How does a nanobody hold a largely helical surface where greasy side chains lie among charged and polar ones? It must cover the former without stripping water from the latter and giving nothing back. Our target is the DUF1016 N-terminal domain-containing protein from Capnocytophaga.

Target sequence: MKKDTKPLNKNLLSELSVLIENGQQQIVYYANSTLTLVFWQVGKRINEDVLNNERATYGKRIVPMIANELESKYGRNFTEKNIRRMMQFAEVFPDFQIVVPLSRQLSSSSIW

Starting nanobody, numbered sequentially along the chain: EVQLVESGGGLVQAGGSLRLSCVASGITSRLVFMAWYRQPPGNERDWVATIELSSTSYADSVKGRFTVSRDNAKNTLYLQMNSLEPEDTATYYCWDVFRDIWGQGTLVTVSS

Modelled complex:
């Protein structure tokens, strides 16, 4: 009777690891790009609400309140700090045509 | 499964009008962030219009002639095209920006 005791092929493991890691990186890229666009939309919509409410102190009150509700419901991406980053992002980059390719370029960075 | 199907394309004389539709099927949530693109024969896909929750935007070449709108009760995106020019000849695509899903397109041919 013969036993099959061949050792695990290190070249096979290396090739499998490359496939898995490449695939995981692409998933992260796609998710980060989509999140950037979602956050752009969130920041933009909050900026519009603040602008339409003409009171100077409205934004100071409403932003922490929004952050409390959103962080409680959706998690740590929606801290007040990040909400303000979303608002700033949308203010600096108001143009859809700029933001879409920018979201692809930023997908390798954890800016949120 | 979310699918986008464009319709309403065809042959029209310069100066004429067409209304394109993009029906989304398999959707469980509202159409929020949608765009129209067009691909002229032998050219790259160009941005035409974007519709967001509370705003719309247009490429300079179509401003004042094209209007994007949405009927969420019917899960349908529209593009009203007026004062058509031969340069508007293209295959028109709708795009669900968050879902990154494209329709198959509808051909518009504008004759002089």
């Amino acid at each position: 009777m013969k036993k099959d005791t061949k050792p695990l092929n290190k070249n096979l493991l290396s090739e499998l690891s490359v496939l898995i890691e490449n695939g995981q990186q692409q998933i992260v890229y796609y998710a980060n790009s989509t999140l950037t666009l979602v956050f752009w939309q969130v920041g933009k919509r909050i900026n519009e609400d603040v602008l339409n409410n003409e009171r100077a102190t409205y934004g100071k009150r409403i932003v922490p309140m929004i952050a409390n509700e959103l962080e409680s419901k959706y998690g740590r991406n929606f801290t007040e700090k990040n909400i303000r980053r979303m608002m700033q992002f949308a203010e600096v980059f108001p143009d859809f045509q700029i933001v879409v390719p920018l979201s692809r370029q930023l997908s390798s960075s954890s800016i949120w | 499964e979310v699918q986008l199907v464009e319709s309403g394309g065809g042959l029209v004389q310069a100066g004429g009008s067409l209304r394109l539709s993009c029906v989304a099927s398999g959707i469980t949530s509202r159409l929020v962030f949608m765009a129209w693109y067009r691909q002229p024969p032998g050219n790259e896909r160009d941005w035409v219009a974007t519709i967001e929750l509370s705003s719309t935007s247009y490429a300079d070449s179509v401003k004042g002639r094209f209007t994007v709108s949405r009927d969420n009760a019917k899960n349908t995106l529209y593009l009203q095209m007026n004062s058509l020019e031969p340069e508007d000849t293209a295959t028109y695509y709708c795009w669900d920006v968050f879902r990154d899903i494209w329709g198959q397109g509808t051909l518009v041919t504008v004759s002089s």

Every complex here is modelled, and every binding outcome is predicted from those models rather than measured. Each mutant is compared with the parent, the best design so far.

Problem. The binder's R99, in CDR3, hydrogen-bonds through the backbone to target Y30. Is R99Y predicted to bind less or more avidly?

Solution. Far less avidly. No reliable pose emerges. A backbone bond need not depend on the side chain, so the contacts leave this unexplained.

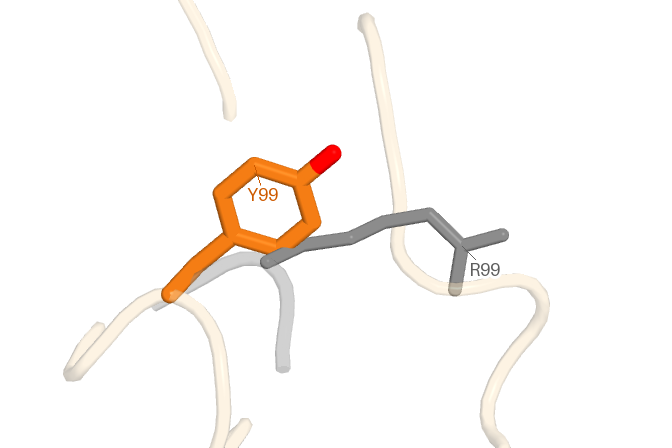
R99Y, with no target residue near enough to draw; in close-ups, old side chains are gray, new ones orange and target residues blue. In every panel, a dashed line is a polar contact in that particular model; only those that persist from model to model count as bonds in the text.

Problem. In CDR1, F33 rests against target W40, Q41 and F96. Would you tag F33V as better, worse or a tie in the prediction?

Solution. Far worse. The model finds no convincing complex. Valine is probably too short to replace the ring against this aromatic patch.

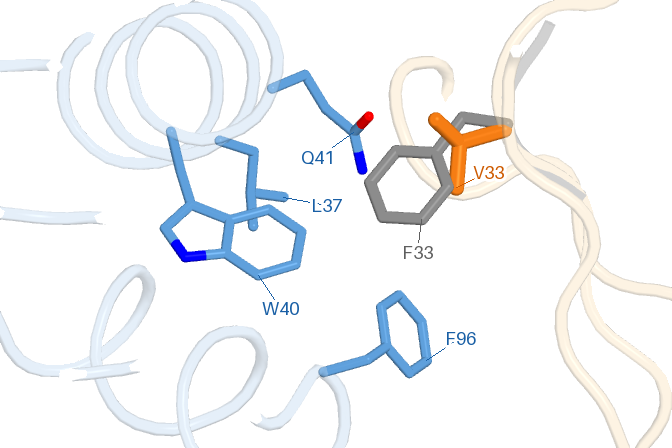
F33V beside target L37, W40, Q41 and F96.

Problem. F33W puts a larger ring against the same three target residues. Is its predicted effect beneficial, detrimental or neutral?

Solution. About neutral. Tryptophan also reaches target L37 and V100, and binder D100 gains a salt bridge to target R104. But the binder's T50, E52 and S55 each lose an interaction, so gains and losses may cancel.

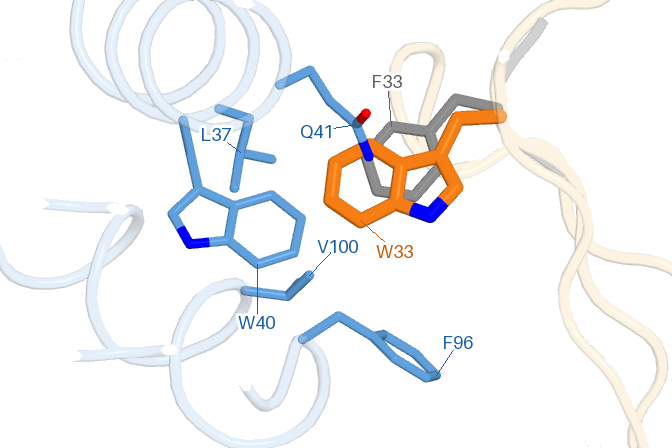
F33W beside target L37, W40, Q41, F96 and V100.

Problem. In CDR2, S55 hydrogen-bonds to target K44. Is S55A predicted to bind worse than the parent?

Solution. Yes, and its placement becomes uncertain. Losing the hydroxyl may cost that bond or unsettle the loop.

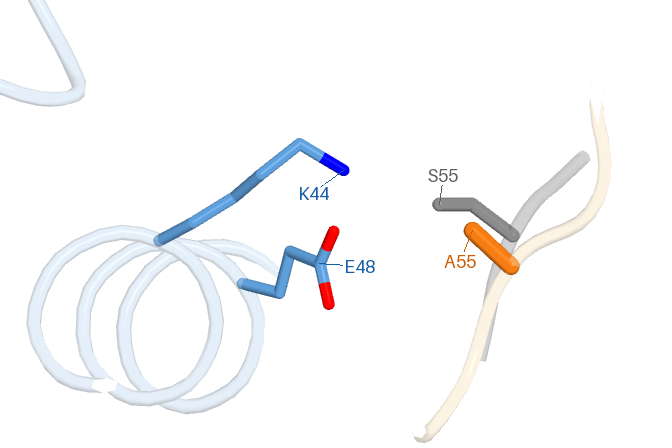
S55A near target K44 and E48.

Problem. Next door, binder S54 hydrogen-bonds to target E48. By your estimate, does S54R strengthen, weaken or preserve predicted binding?

Solution. It strengthens it, and this mutant becomes the parent. Arginine lies against target R45 despite their like charges, while binder S55 loses its bond to target K44. Arginines can stack, but these contacts do not clearly account for the gain.

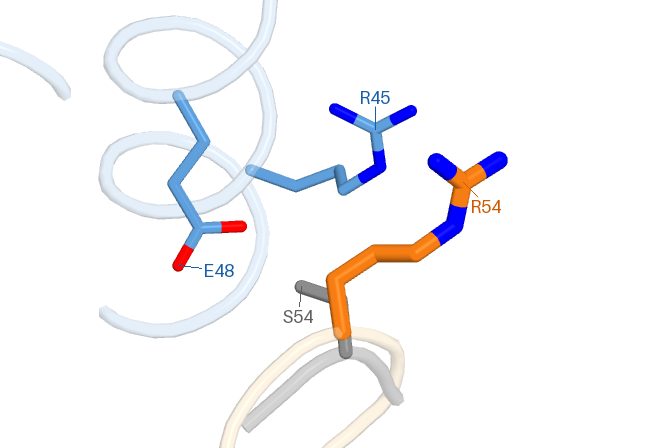
S54R near target R45 and E48.

Problem. R54Y replaces that arginine beside target R45 with an aromatic ring. Less avid or more, in the model?

Solution. Far less avid. Tyrosine finds no lasting partner, and contacts rearrange elsewhere: binder F33, for example, trades target W40 for L37. A rigid ring may fit this charged edge poorly.

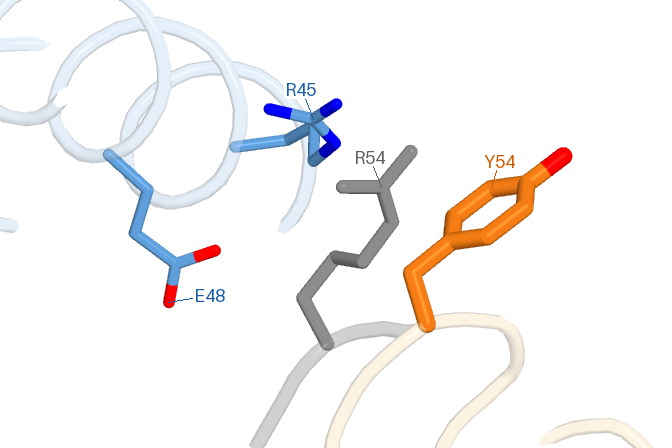
R54Y near target R45 and E48.

Problem. In CDR3, F98 leans on target L37, V38 and Q41. What predicted tag does F98G earn: better, worse or tie?

Solution. Better, and it is carried forward. Glycine only grazes target T34 and V38, but the pose shifts: binder F33 and W95 now reach target L37, and binder L53 reaches target R45. Removing the ring seems to let the other residues settle in.

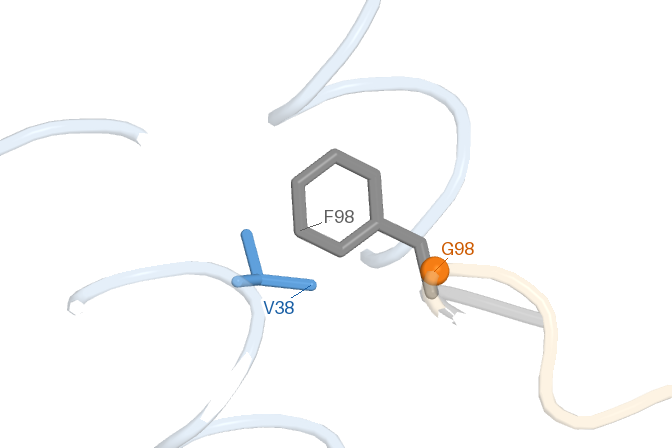
F98G near target V38, with the old binder laid onto the new pose.

Problem. Binder S29 and R30 have no stable target partners, while F33 touches target L37, W40, Q41 and F96. Is S29A+R30K+F33A computed to be beneficial, detrimental or neutral?

Solution. Strongly detrimental, with no dependable pose. Given F33V, losing the ring is the natural suspect, though three simultaneous replacements cannot establish that.

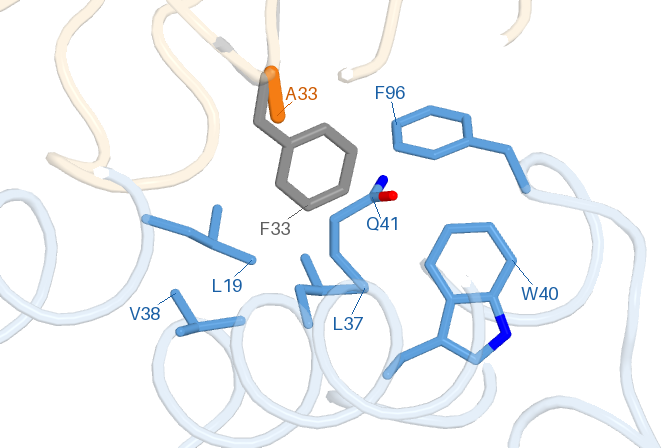
F33A beside target L19, L37, V38, W40, Q41 and F96, with the mutant laid onto the earlier pose.

Problem. Binder G98 just brushes target T34 and V38. Is G98N expected to bind worse than the parent?

Solution. Yes, far worse. Asparagine hydrogen-bonds to target Q41, but the pose moves, binder E52 loses its hold on Q41, and binder A35 leaves target F96. The new bond apparently displaces more valuable contacts.

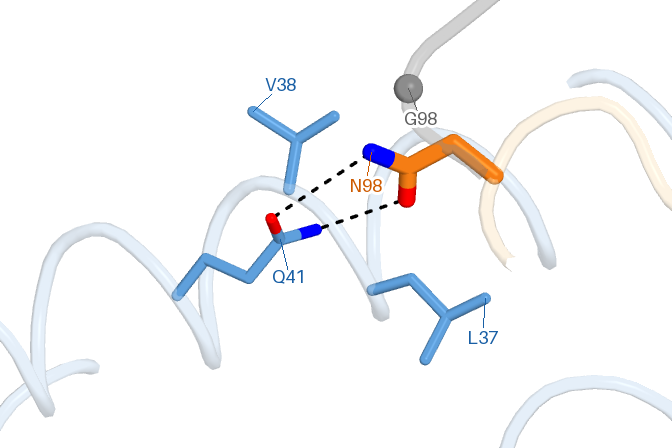
G98N beside target L37, V38 and Q41.

Problem. G98W offers a large hydrophobic ring where glycine skims target T34 and V38. Does it strengthen, weaken or preserve predicted binding?

Solution. It weakens it greatly, and the model cannot place the binder with assurance. Glycine beats phenylalanine, asparagine and tryptophan here, suggesting a need for space or backbone flexibility.

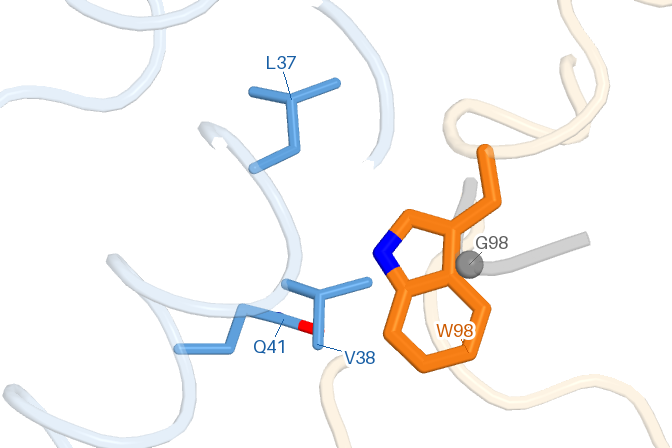
G98W beside target L37, V38 and Q41.

Problem. R30E reverses the charge of a CDR1 residue with no persistent target contact. Is the mutant predicted to be less or more avid?

Solution. Less avid. Glutamate finds no steady partner either. Repulsion from nearby target E15 is possible, but no contact demonstrates it.

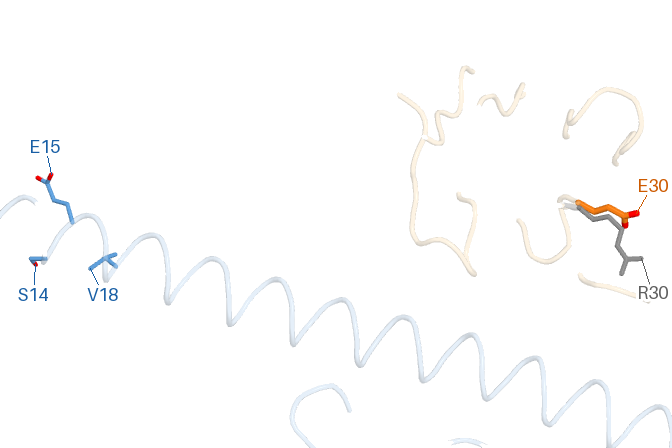
R30E near target S14, E15 and V18.

Problem. In CDR2, E52 touches target W40, hydrogen-bonds to Q41 and forms a salt bridge with K44. Tag the prediction for E52S: better, worse or tie?

Solution. Far worse, without a credible pose. Serine presumably lacks the reach and charge to serve both polar partners.

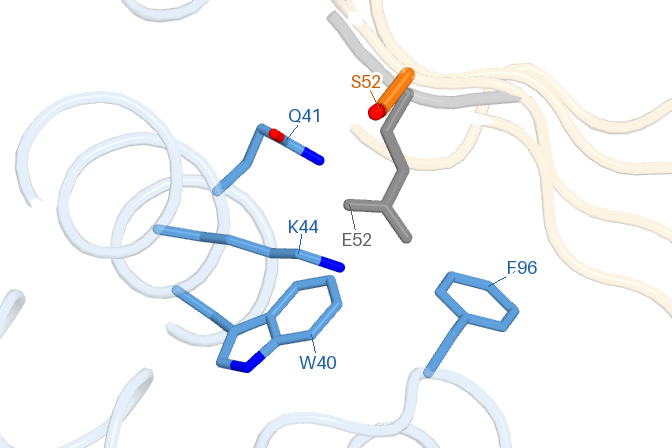
E52S beside target W40, Q41, K44 and F96, with the mutant laid onto the earlier pose.

Problem. Binder R30 lacks a regular partner, T50 touches target F96, and L53 touches target Q41 and R45. Which label fits the prediction for R30Q+T50V+L53I: beneficial, detrimental or neutral?

Solution. Beneficial, and all three enter the parent. Q30 makes a backbone hydrogen bond with target N22, V50 keeps the contact with target F96, and I53 adds target E15 and L19. Broader coverage may explain the gain, but no single replacement can claim it.

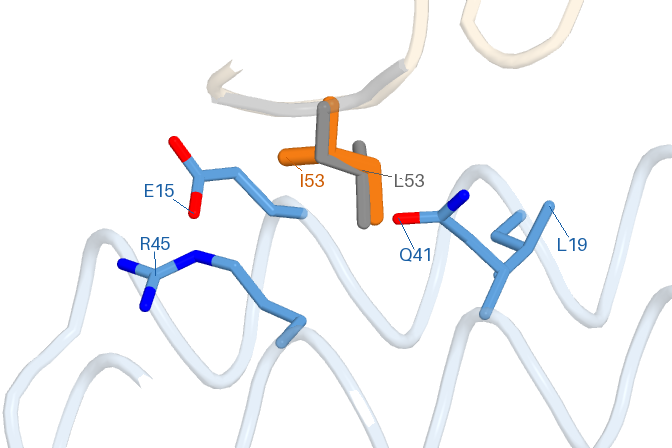
L53I beside target E15, L19, Q41 and R45.

Problem. E52V puts a hydrophobic side chain where glutamate engages target W40, Q41 and K44. Is predicted binding worse?

Solution. Yes, far worse, and again no pose is trustworthy. With both serine and valine falling short, the long, charged side chain appears to matter.

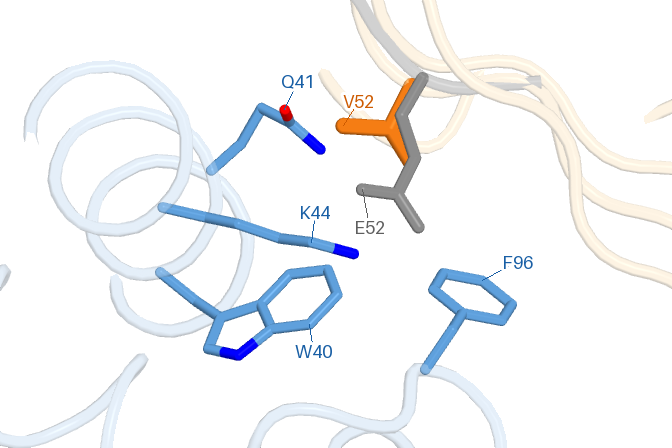
E52V beside target W40, Q41, K44 and F96, with the mutant laid onto the earlier pose.

Problem. Binder S29 now hydrogen-bonds to target N22. What is your estimate for S29K: is modelled binding strengthened, weakened or preserved?

Solution. Roughly preserved, so the parent stays. Lysine forms a salt bridge with target E21 instead, apparently an even trade.

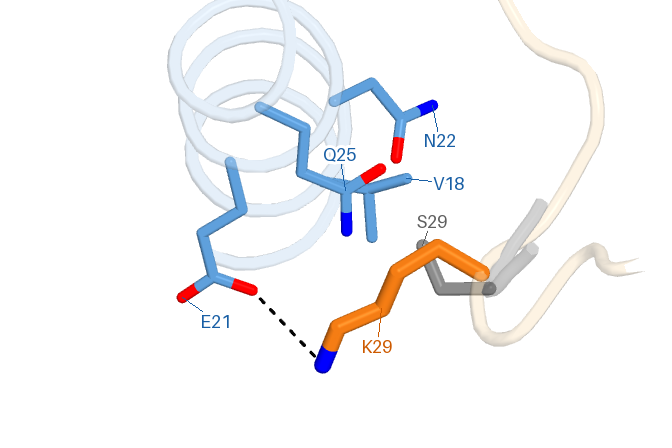
S29K near target V18, E21, N22 and Q25.

Problem. Binder R54 still lies against target R45 and now has a salt bridge to target E15. Is the reversion R54S predicted to bind less or more avidly?

Solution. About equally avidly, and the parent keeps arginine. Serine recovers the hydrogen bond to target E48. Arginine's earlier advantage seems to depend on the surrounding design.

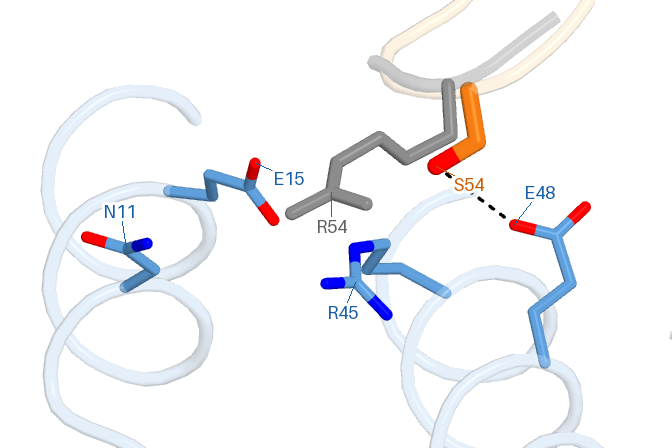
R54S near target N11, E15, R45 and E48.

The best design overall carries R30Q+T50V+L53I+S54R+F98G. It is predicted to bind far better than the start, with a confidently modelled interface.

Final sequence: EVQLVESGGGLVQAGGSLRLSCVASGITSQLVFMAWYRQPPGNERDWVAVIEIRSTSYADSVKGRFTVSRDNAKNTLYLQMNSLEPEDTATYYCWDVGRDIWGQGTLVTVSS

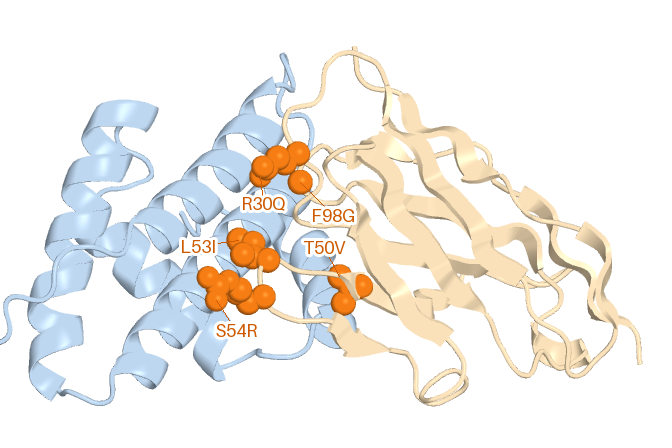
The final complex, with the target pale blue, the binder pale orange and side chains that differ from the start as orange spheres.

So what does this target want? The predictions favor hydrophobic cover for its L37, W40 and F96. The binder supplies this through an aromatic residue at 33, phenylalanine or tryptophan, accompanied by A35, W47, V50, W95 and V97. They also favor glutamate at binder position 52, facing target Q41 and K44, and glycine at 98.

Toward the edge, the favored design sets I53 against target L19 and R45, and Q30 by target N22. Polar choices are looser here: serine or lysine serves at binder position 29, and arginine or serine at 54. The models argue against shrinking residue 33, removing the glutamate at 52 or refilling 98, and against E30, Y54, A55 and Y99 in the binder.